The target is an ABM domain-containing protein from Alphaproteobacteria. Its site is a mostly helical patch with adjoining loops, offering both nonpolar and charged side chains.

Target sequence: MIRVTGEFRLPAESLGAATEPMARVIAASRVEPGCLGYAYAQDVLEPGLFRVMESWTDRAALDAHFTRPHMKRWQEERAALGLTGRTVSAHVVGASEVL

Starting design, an 82-residue minibinder: QELSEEEQEYIIELLVRAAKKNPRGARQIKLIAEAYFDDEMAEELKERLKELAGENGELSEEGFDDEEFWELMAEVRERLNQ

Predicted complex (target, then binder):
Amino acid sequence: MIRVTGEFRLPAESLGAATEPMARVIAASRVEPGCLGYAYAQDVLEPGLFRVMESWTDRAALDAHFTRPHMKRWQEERAALGLTGRTVSAHVVGASEVL
Amino acid sequence: QELSEEEQEYIIELLVRAAKKNPRGARQIKLIAEAYFDDEMAEELKERLKELAGENGELSEEGFDDEEFWELMAEVRERLNQ
Repeated sequence: MIRVTGEFRLPAESLGAATEPMARVIAASRVEPGCLGYAYAQDVLEPGLFRVMESWTDRAALDAHFTRPHMKRWQEERAALGLTGRTVSAHVVGASEVL
Repeated sequence: QELSEEEQEYIIELLVRAAKKNPRGARQIKLIAEAYFDDEMAEELKERLKELAGENGELSEEGFDDEEFWELMAEVRERLNQ
């Protein structure tokens, strides 16, 4: 299983306009083959800071995700919205344990 | 890659059924249609969901079934990616 974690920032003036593009890429990504989870969450203490959380069955599913039309669209949209500070990492992880 | 009109209509029926089983999924369902369908078919889904919601604009939670919702969404996922 591949876990993706990260963060990015959006300018305060872009937050309103960014909501629908983010919702769209999230919803479209969640129905991709091998997507186990996909979310962006705003940090409650830092408006404009978003936490990235994704899970994929394998690396092939994650690699295919970057070629999807909705991802290419989001890449263009987020650049136009002034997204900065994007840091995203993939982690190979074993079985999950309920805590 | 591209879905025929007939295939989009079939997926719309699955998405409407899914919204009946979990009304909180309706926004996600609309966004999936906007991402994967042509504009006319995405508007058809939105109209179907408005009709389902009635006069108050809210989908009923009668007949909620989360397991069936996820089964329907799994079928949608399969058909979107053929």

All structures and binding effects here are computed and would need confirming by experiment. Each candidate is made from the working design, the best so far, and compared with it.

## Candidate 1

Asn81, in the binder's fourth helix, hydrogen-bonds to the target's Val31 backbone and lies against its Pro33. Predicted gain, loss or no change from N81H?

Gain, and it is carried forward. Histidine keeps both contacts and adds the target's Glu32, probably because its ring covers more of the loop. Elsewhere, binder Glu34 forms a salt bridge with target Arg24.

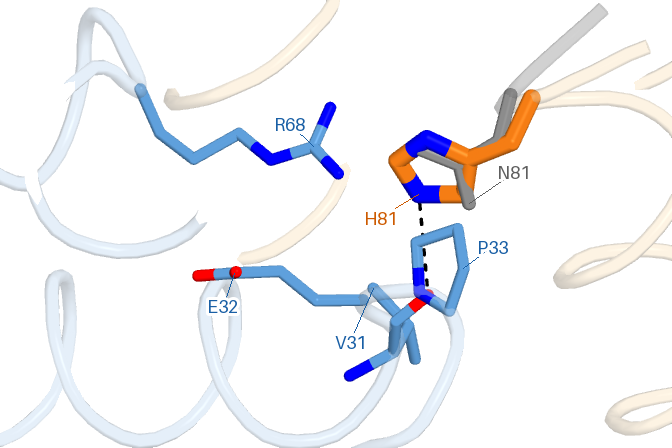
N81H beside target Val31, Glu32 and Pro33, with the old side chain gray, the new one orange and target residues blue. Throughout, dashed lines are the polar contacts of just the one model drawn; the text goes by what most predictions agree on, which may be fewer bonds.

## Candidate 2

Glu34, in the binder's second helix, pairs with target Arg24 but sits near the like-charged target Glu20. Would you expect E34K to loosen the binder's hold?

Yes, sharply: no reliable bound arrangement is predicted. Lysine might suit Glu20, but repulsion from Arg24 may outweigh that.

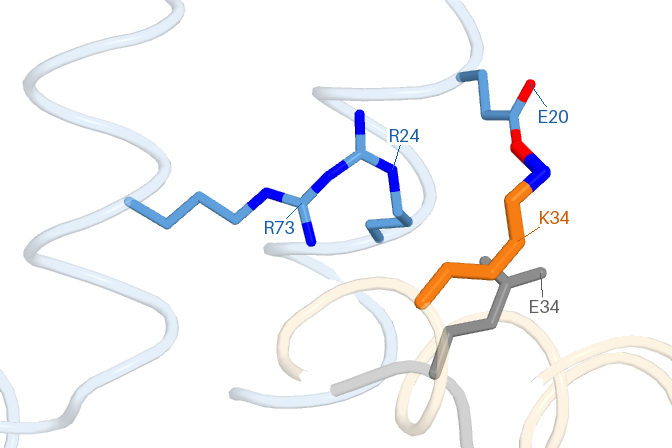
E34K with target Glu20, Arg24 and Arg73.

## Candidate 3

Assume A26I+I29L is introduced in the binder's second helix, where neither old residue steadily touches the target. Is binding predicted to drop?

No, it is predicted to rise, and both substitutions stay. Neither new residue makes steady contact either, so the contacts do not explain the gain.

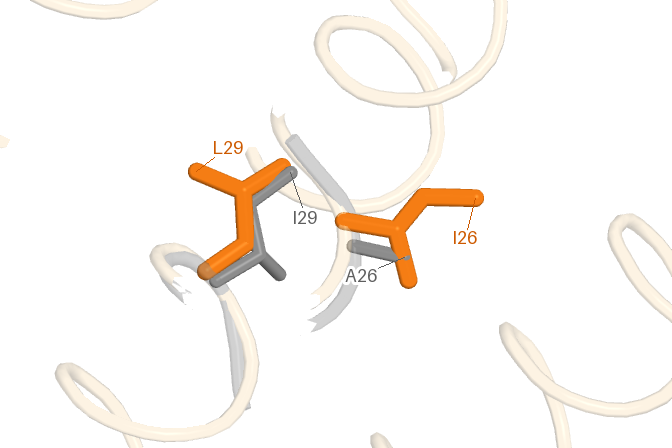
A26I+I29L, with no target residue near enough to draw.

## Candidate 4

Binder Ile32 rests against target Ala27 and Val31. What does I32M do to predicted binding?

It weakens it. Methionine keeps both partners, and binder Gln28 now meets target Ala27, but the Glu34 salt bridge and binder His81's contact with target Glu32 disappear. The stiffer, branched isoleucine may seat the helix better.

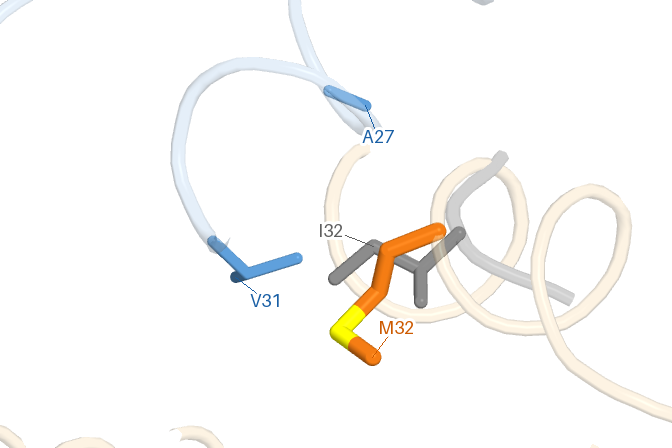
I32M with target Ala27 and Val31.

## Candidate 5

Arg77 and Leu80, in the binder's fourth helix, both press against target Val31. Predicted gain, loss or no change from R77K+L80A?

A large loss, leaving no convincing model of the complex. Both side chains shrink, possibly uncovering Val31, though their effects cannot be separated.

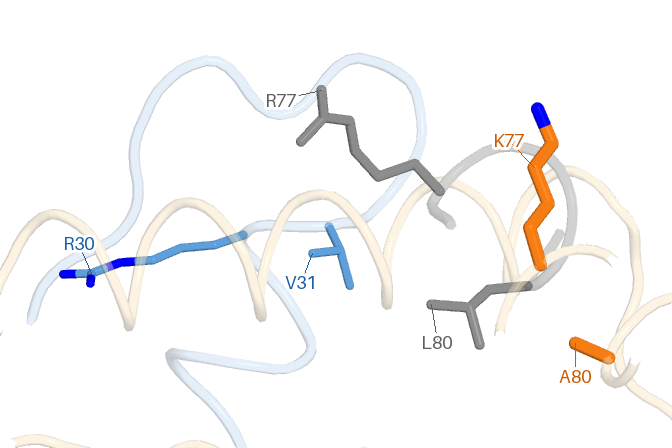
R77K+L80A laid onto the earlier design's pose, with target Arg30 and Val31.

## Candidate 6

Lys46, in the binder's third helix, has no steady target contact, while His81 touches target Val31, Glu32 and Pro33. Would you expect K46E+H81N to loosen the hold?

Yes, the modelled hold loosens. The contact with Glu32 and the Glu34 salt bridge both go. This mirrors the first candidate and implicates H81N, although K46E may contribute.

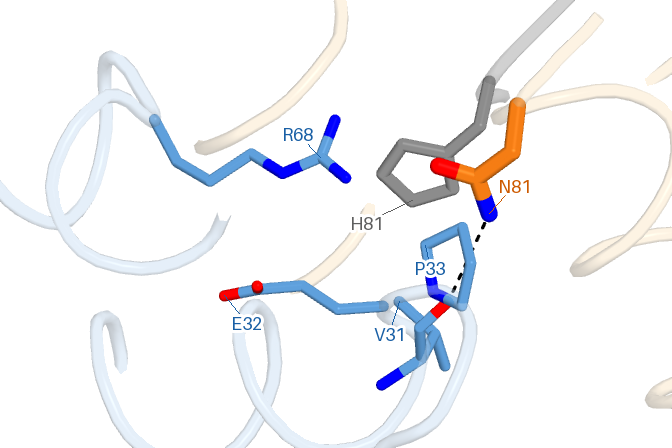
H81N with target Val31, Glu32 and Pro33.

## Candidate 7

Binder Leu31 nestles against target Ala23, Arg24 and Ala27, and binder Leu80 against target Val31. With L31N+L80F, is binding predicted to drop?

Yes, steeply, and the binder's placement becomes uncertain. Asparagine may be too polar for its patch, phenylalanine too bulky, or both.

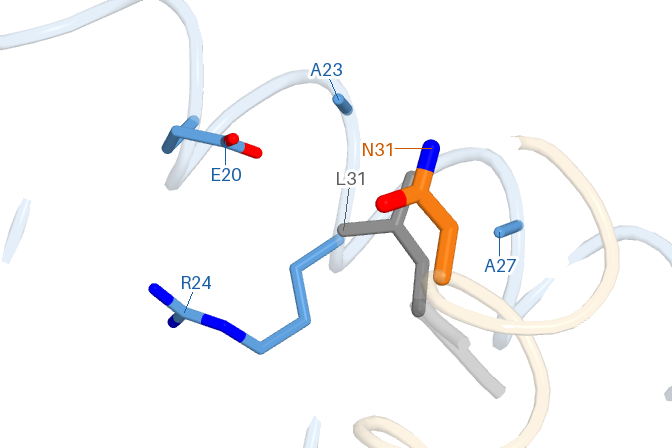
L31N laid onto the earlier design's pose, with target Glu20, Ala23, Arg24 and Ala27.

## Candidate 8

Binder Arg77 lies against target Val31. What does R77Y alone do to predicted binding?

It weakens it greatly, with no dependable docking. A rigid ring probably cannot follow this surface as arginine's long, flexible side chain does.

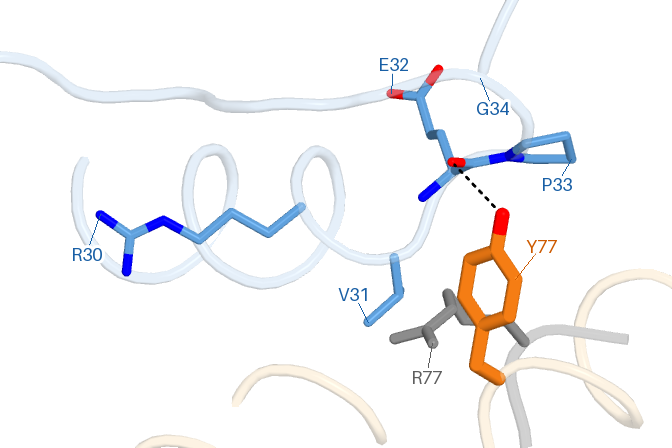
R77Y with target Arg30, Val31, Glu32, Pro33 and Gly34.

## Candidate 9

Binder Arg27 forms a salt bridge with target Glu20. Binder Tyr36 hydrogen-bonds to the target's Ala28 backbone and covers that residue and Val31. Predicted gain, loss or no change from R27H+Y36W?

A large loss, with no trustworthy complex. Histidine is shorter than arginine and mostly neutral, while tryptophan adds bulk and lacks tyrosine's hydroxyl. Either could be responsible.

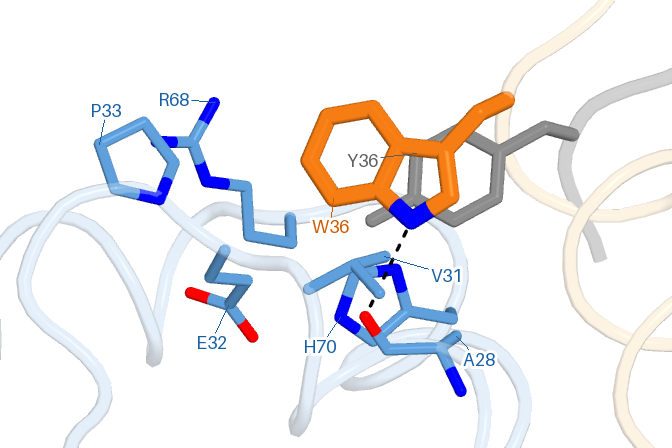
Y36W with target Ala28, Val31, Arg68 and His70.

## Candidate 10

Binder Glu34 pairs with target Arg24, and binder Ala35 only grazes target Arg24, Ala28 and His70. Would you expect E34F+A35L to loosen the hold?

Yes, the predicted hold is far looser and the binding position unclear. Removing the acid could matter, as could crowding leucine into alanine's space.

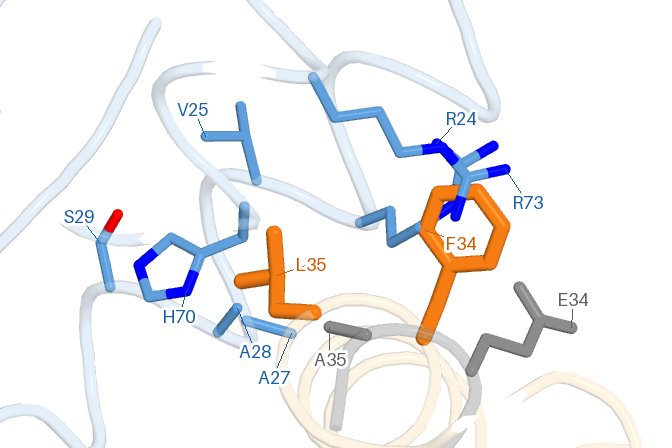
E34F+A35L laid onto the earlier design's pose, with target Arg24, Ala28 and His70.

## Candidate 11

Binder Gln28 hydrogen-bonds to target Arg30, and binder Leu80 contacts target Val31. Assume Q28L+L80M is introduced: is binding predicted to drop?

Yes, heavily, and no credible arrangement emerges. Leucine's side chain cannot hydrogen-bond to Arg30, a plausible cause, but methionine may also fit less well.

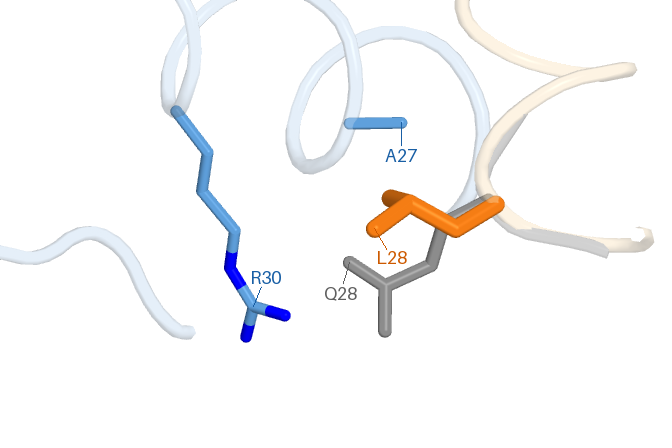
Q28L with target Ala27 and Arg30.

## Candidate 12

Binder Leu31 sits against target Ala23, Arg24 and Ala27. What does L31K alone do to predicted binding?

It weakens it severely, leaving the complex poorly defined. A positive charge is probably unwelcome between two alanines and an arginine.

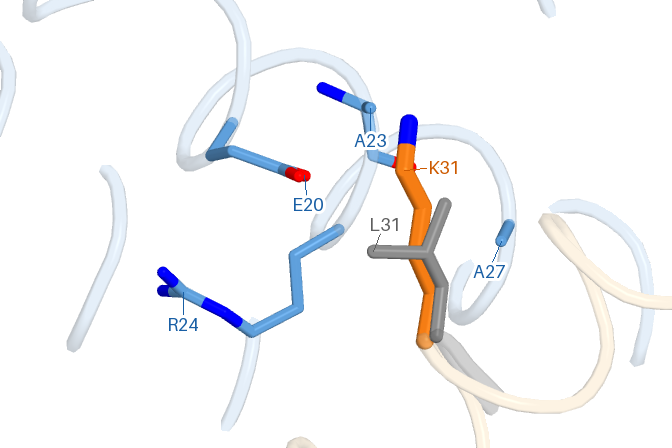
L31K laid onto the earlier design's pose, with target Glu20, Ala23, Arg24 and Ala27.

## Candidate 13

Gly25, in the binder's second helix, has no steady target contact, while nearby Gln28 hydrogen-bonds to target Arg30. Predicted gain, loss or no change from G25K+Q28E?

Gain, and both enter the working design. Glu28 forms a salt bridge with Arg30 and touches target Ala27. Binder Arg77 gains a hydrogen bond to the target's Cys35 backbone, though Glu34's salt bridge is lost. The new charge pair is a likely contributor, but Lys25, still without steady contact, may help by stabilizing the helix.

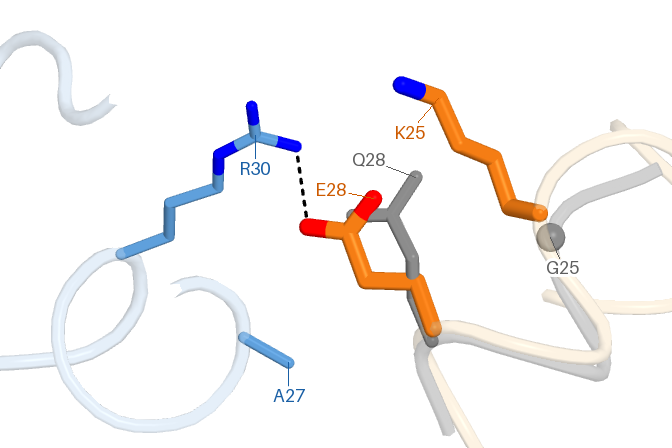
G25K+Q28E with target Ala27 and Arg30.

## Candidate 14

Neither Lys21, in the binder's first helix, nor Gly63, in one of its loops, steadily touches the target. Would you expect K21F+G63N to loosen the hold?

No, the predicted hold is about the same, and the pair is not kept. The replacements make no steady contact either.

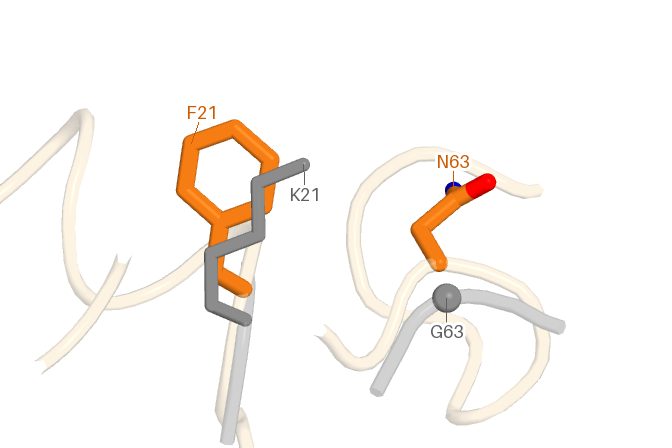
K21F+G63N, with no target residue near enough to draw.

## Candidate 15

Binder Arg27 pairs with target Glu20. If R27Y is introduced, is binding predicted to drop?

No, it is predicted to stay roughly level, so Arg27 remains. Tyrosine leans on target Ala23 instead, and binder Glu34 regains target Arg24, which together may offset the lost salt bridge. This tolerance casts some suspicion on Y36W in the ninth candidate.

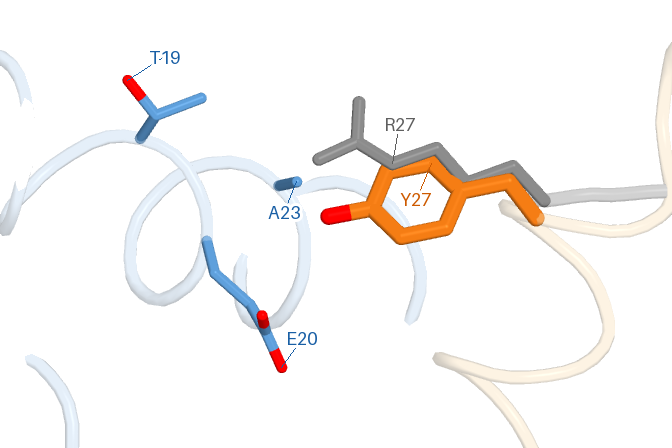
R27Y with target Thr19, Glu20 and Ala23.

## Candidate 16

Binder Leu31 contacts target Ala23, Arg24 and Ala27, and binder Leu80 contacts target Val31. What does L31Y+L80I do to predicted binding?

It weakens it. Tyr31 keeps Ala23 and Arg24 and both touches and hydrogen-bonds to target Glu20, but leaves Ala27, while Ile80 has no steady contact. The lost nonpolar packing, at either position, probably outweighs the new bond.

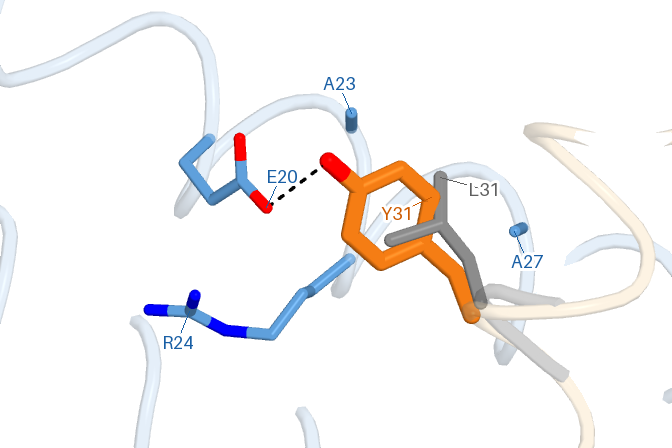
L31Y with target Glu20, Ala23, Arg24 and Ala27.

## What the target wants

The best design is candidate 13, carrying G25K+A26I+Q28E+I29L+N81H. It has a confidently modelled interface and is predicted to bind far better than the start.

Its sequence: QELSEEEQEYIIELLVRAAKKNPRKIRELKLIAEAYFDDEMAEELKERLKELAGENGELSEEGFDDEEFWELMAEVRERLHQ

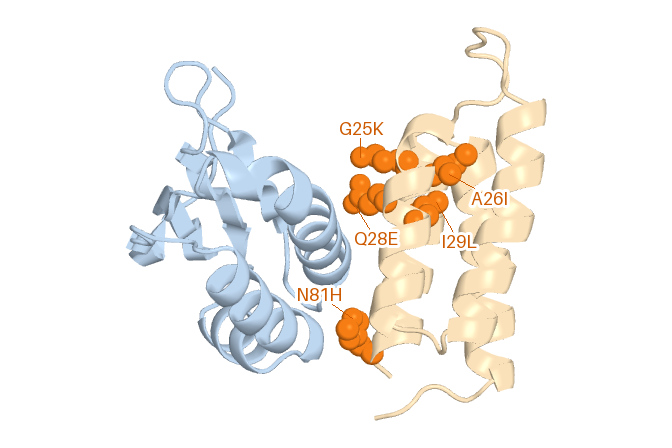
The final complex, with the target pale blue, the binder pale orange and side chains that differ from the start as orange spheres.

The predictions favor a nonpolar core over the target's Ala23, Ala27, Ala28 and Val31, supplied by binder Leu31, Ile32, Tyr36 and Leu80. Every candidate altering these fares worse, though Tyr36 and Leu80 change only alongside other residues.

Around that core, they favor an acid at binder position 28 facing target Arg30, arginine at 77 reaching the target's Arg30 and Cys35 backbones, and histidine at 81 against the target's Glu32 and Pro33. Binder position 27 accepts arginine or tyrosine, and Glu34 is best retained even though its salt bridge comes and goes.

In the binder, the predictions argue against lysine at 31 or 34, methionine at 32 and tyrosine at 77, and more tentatively against extra bulk at 35 or 36.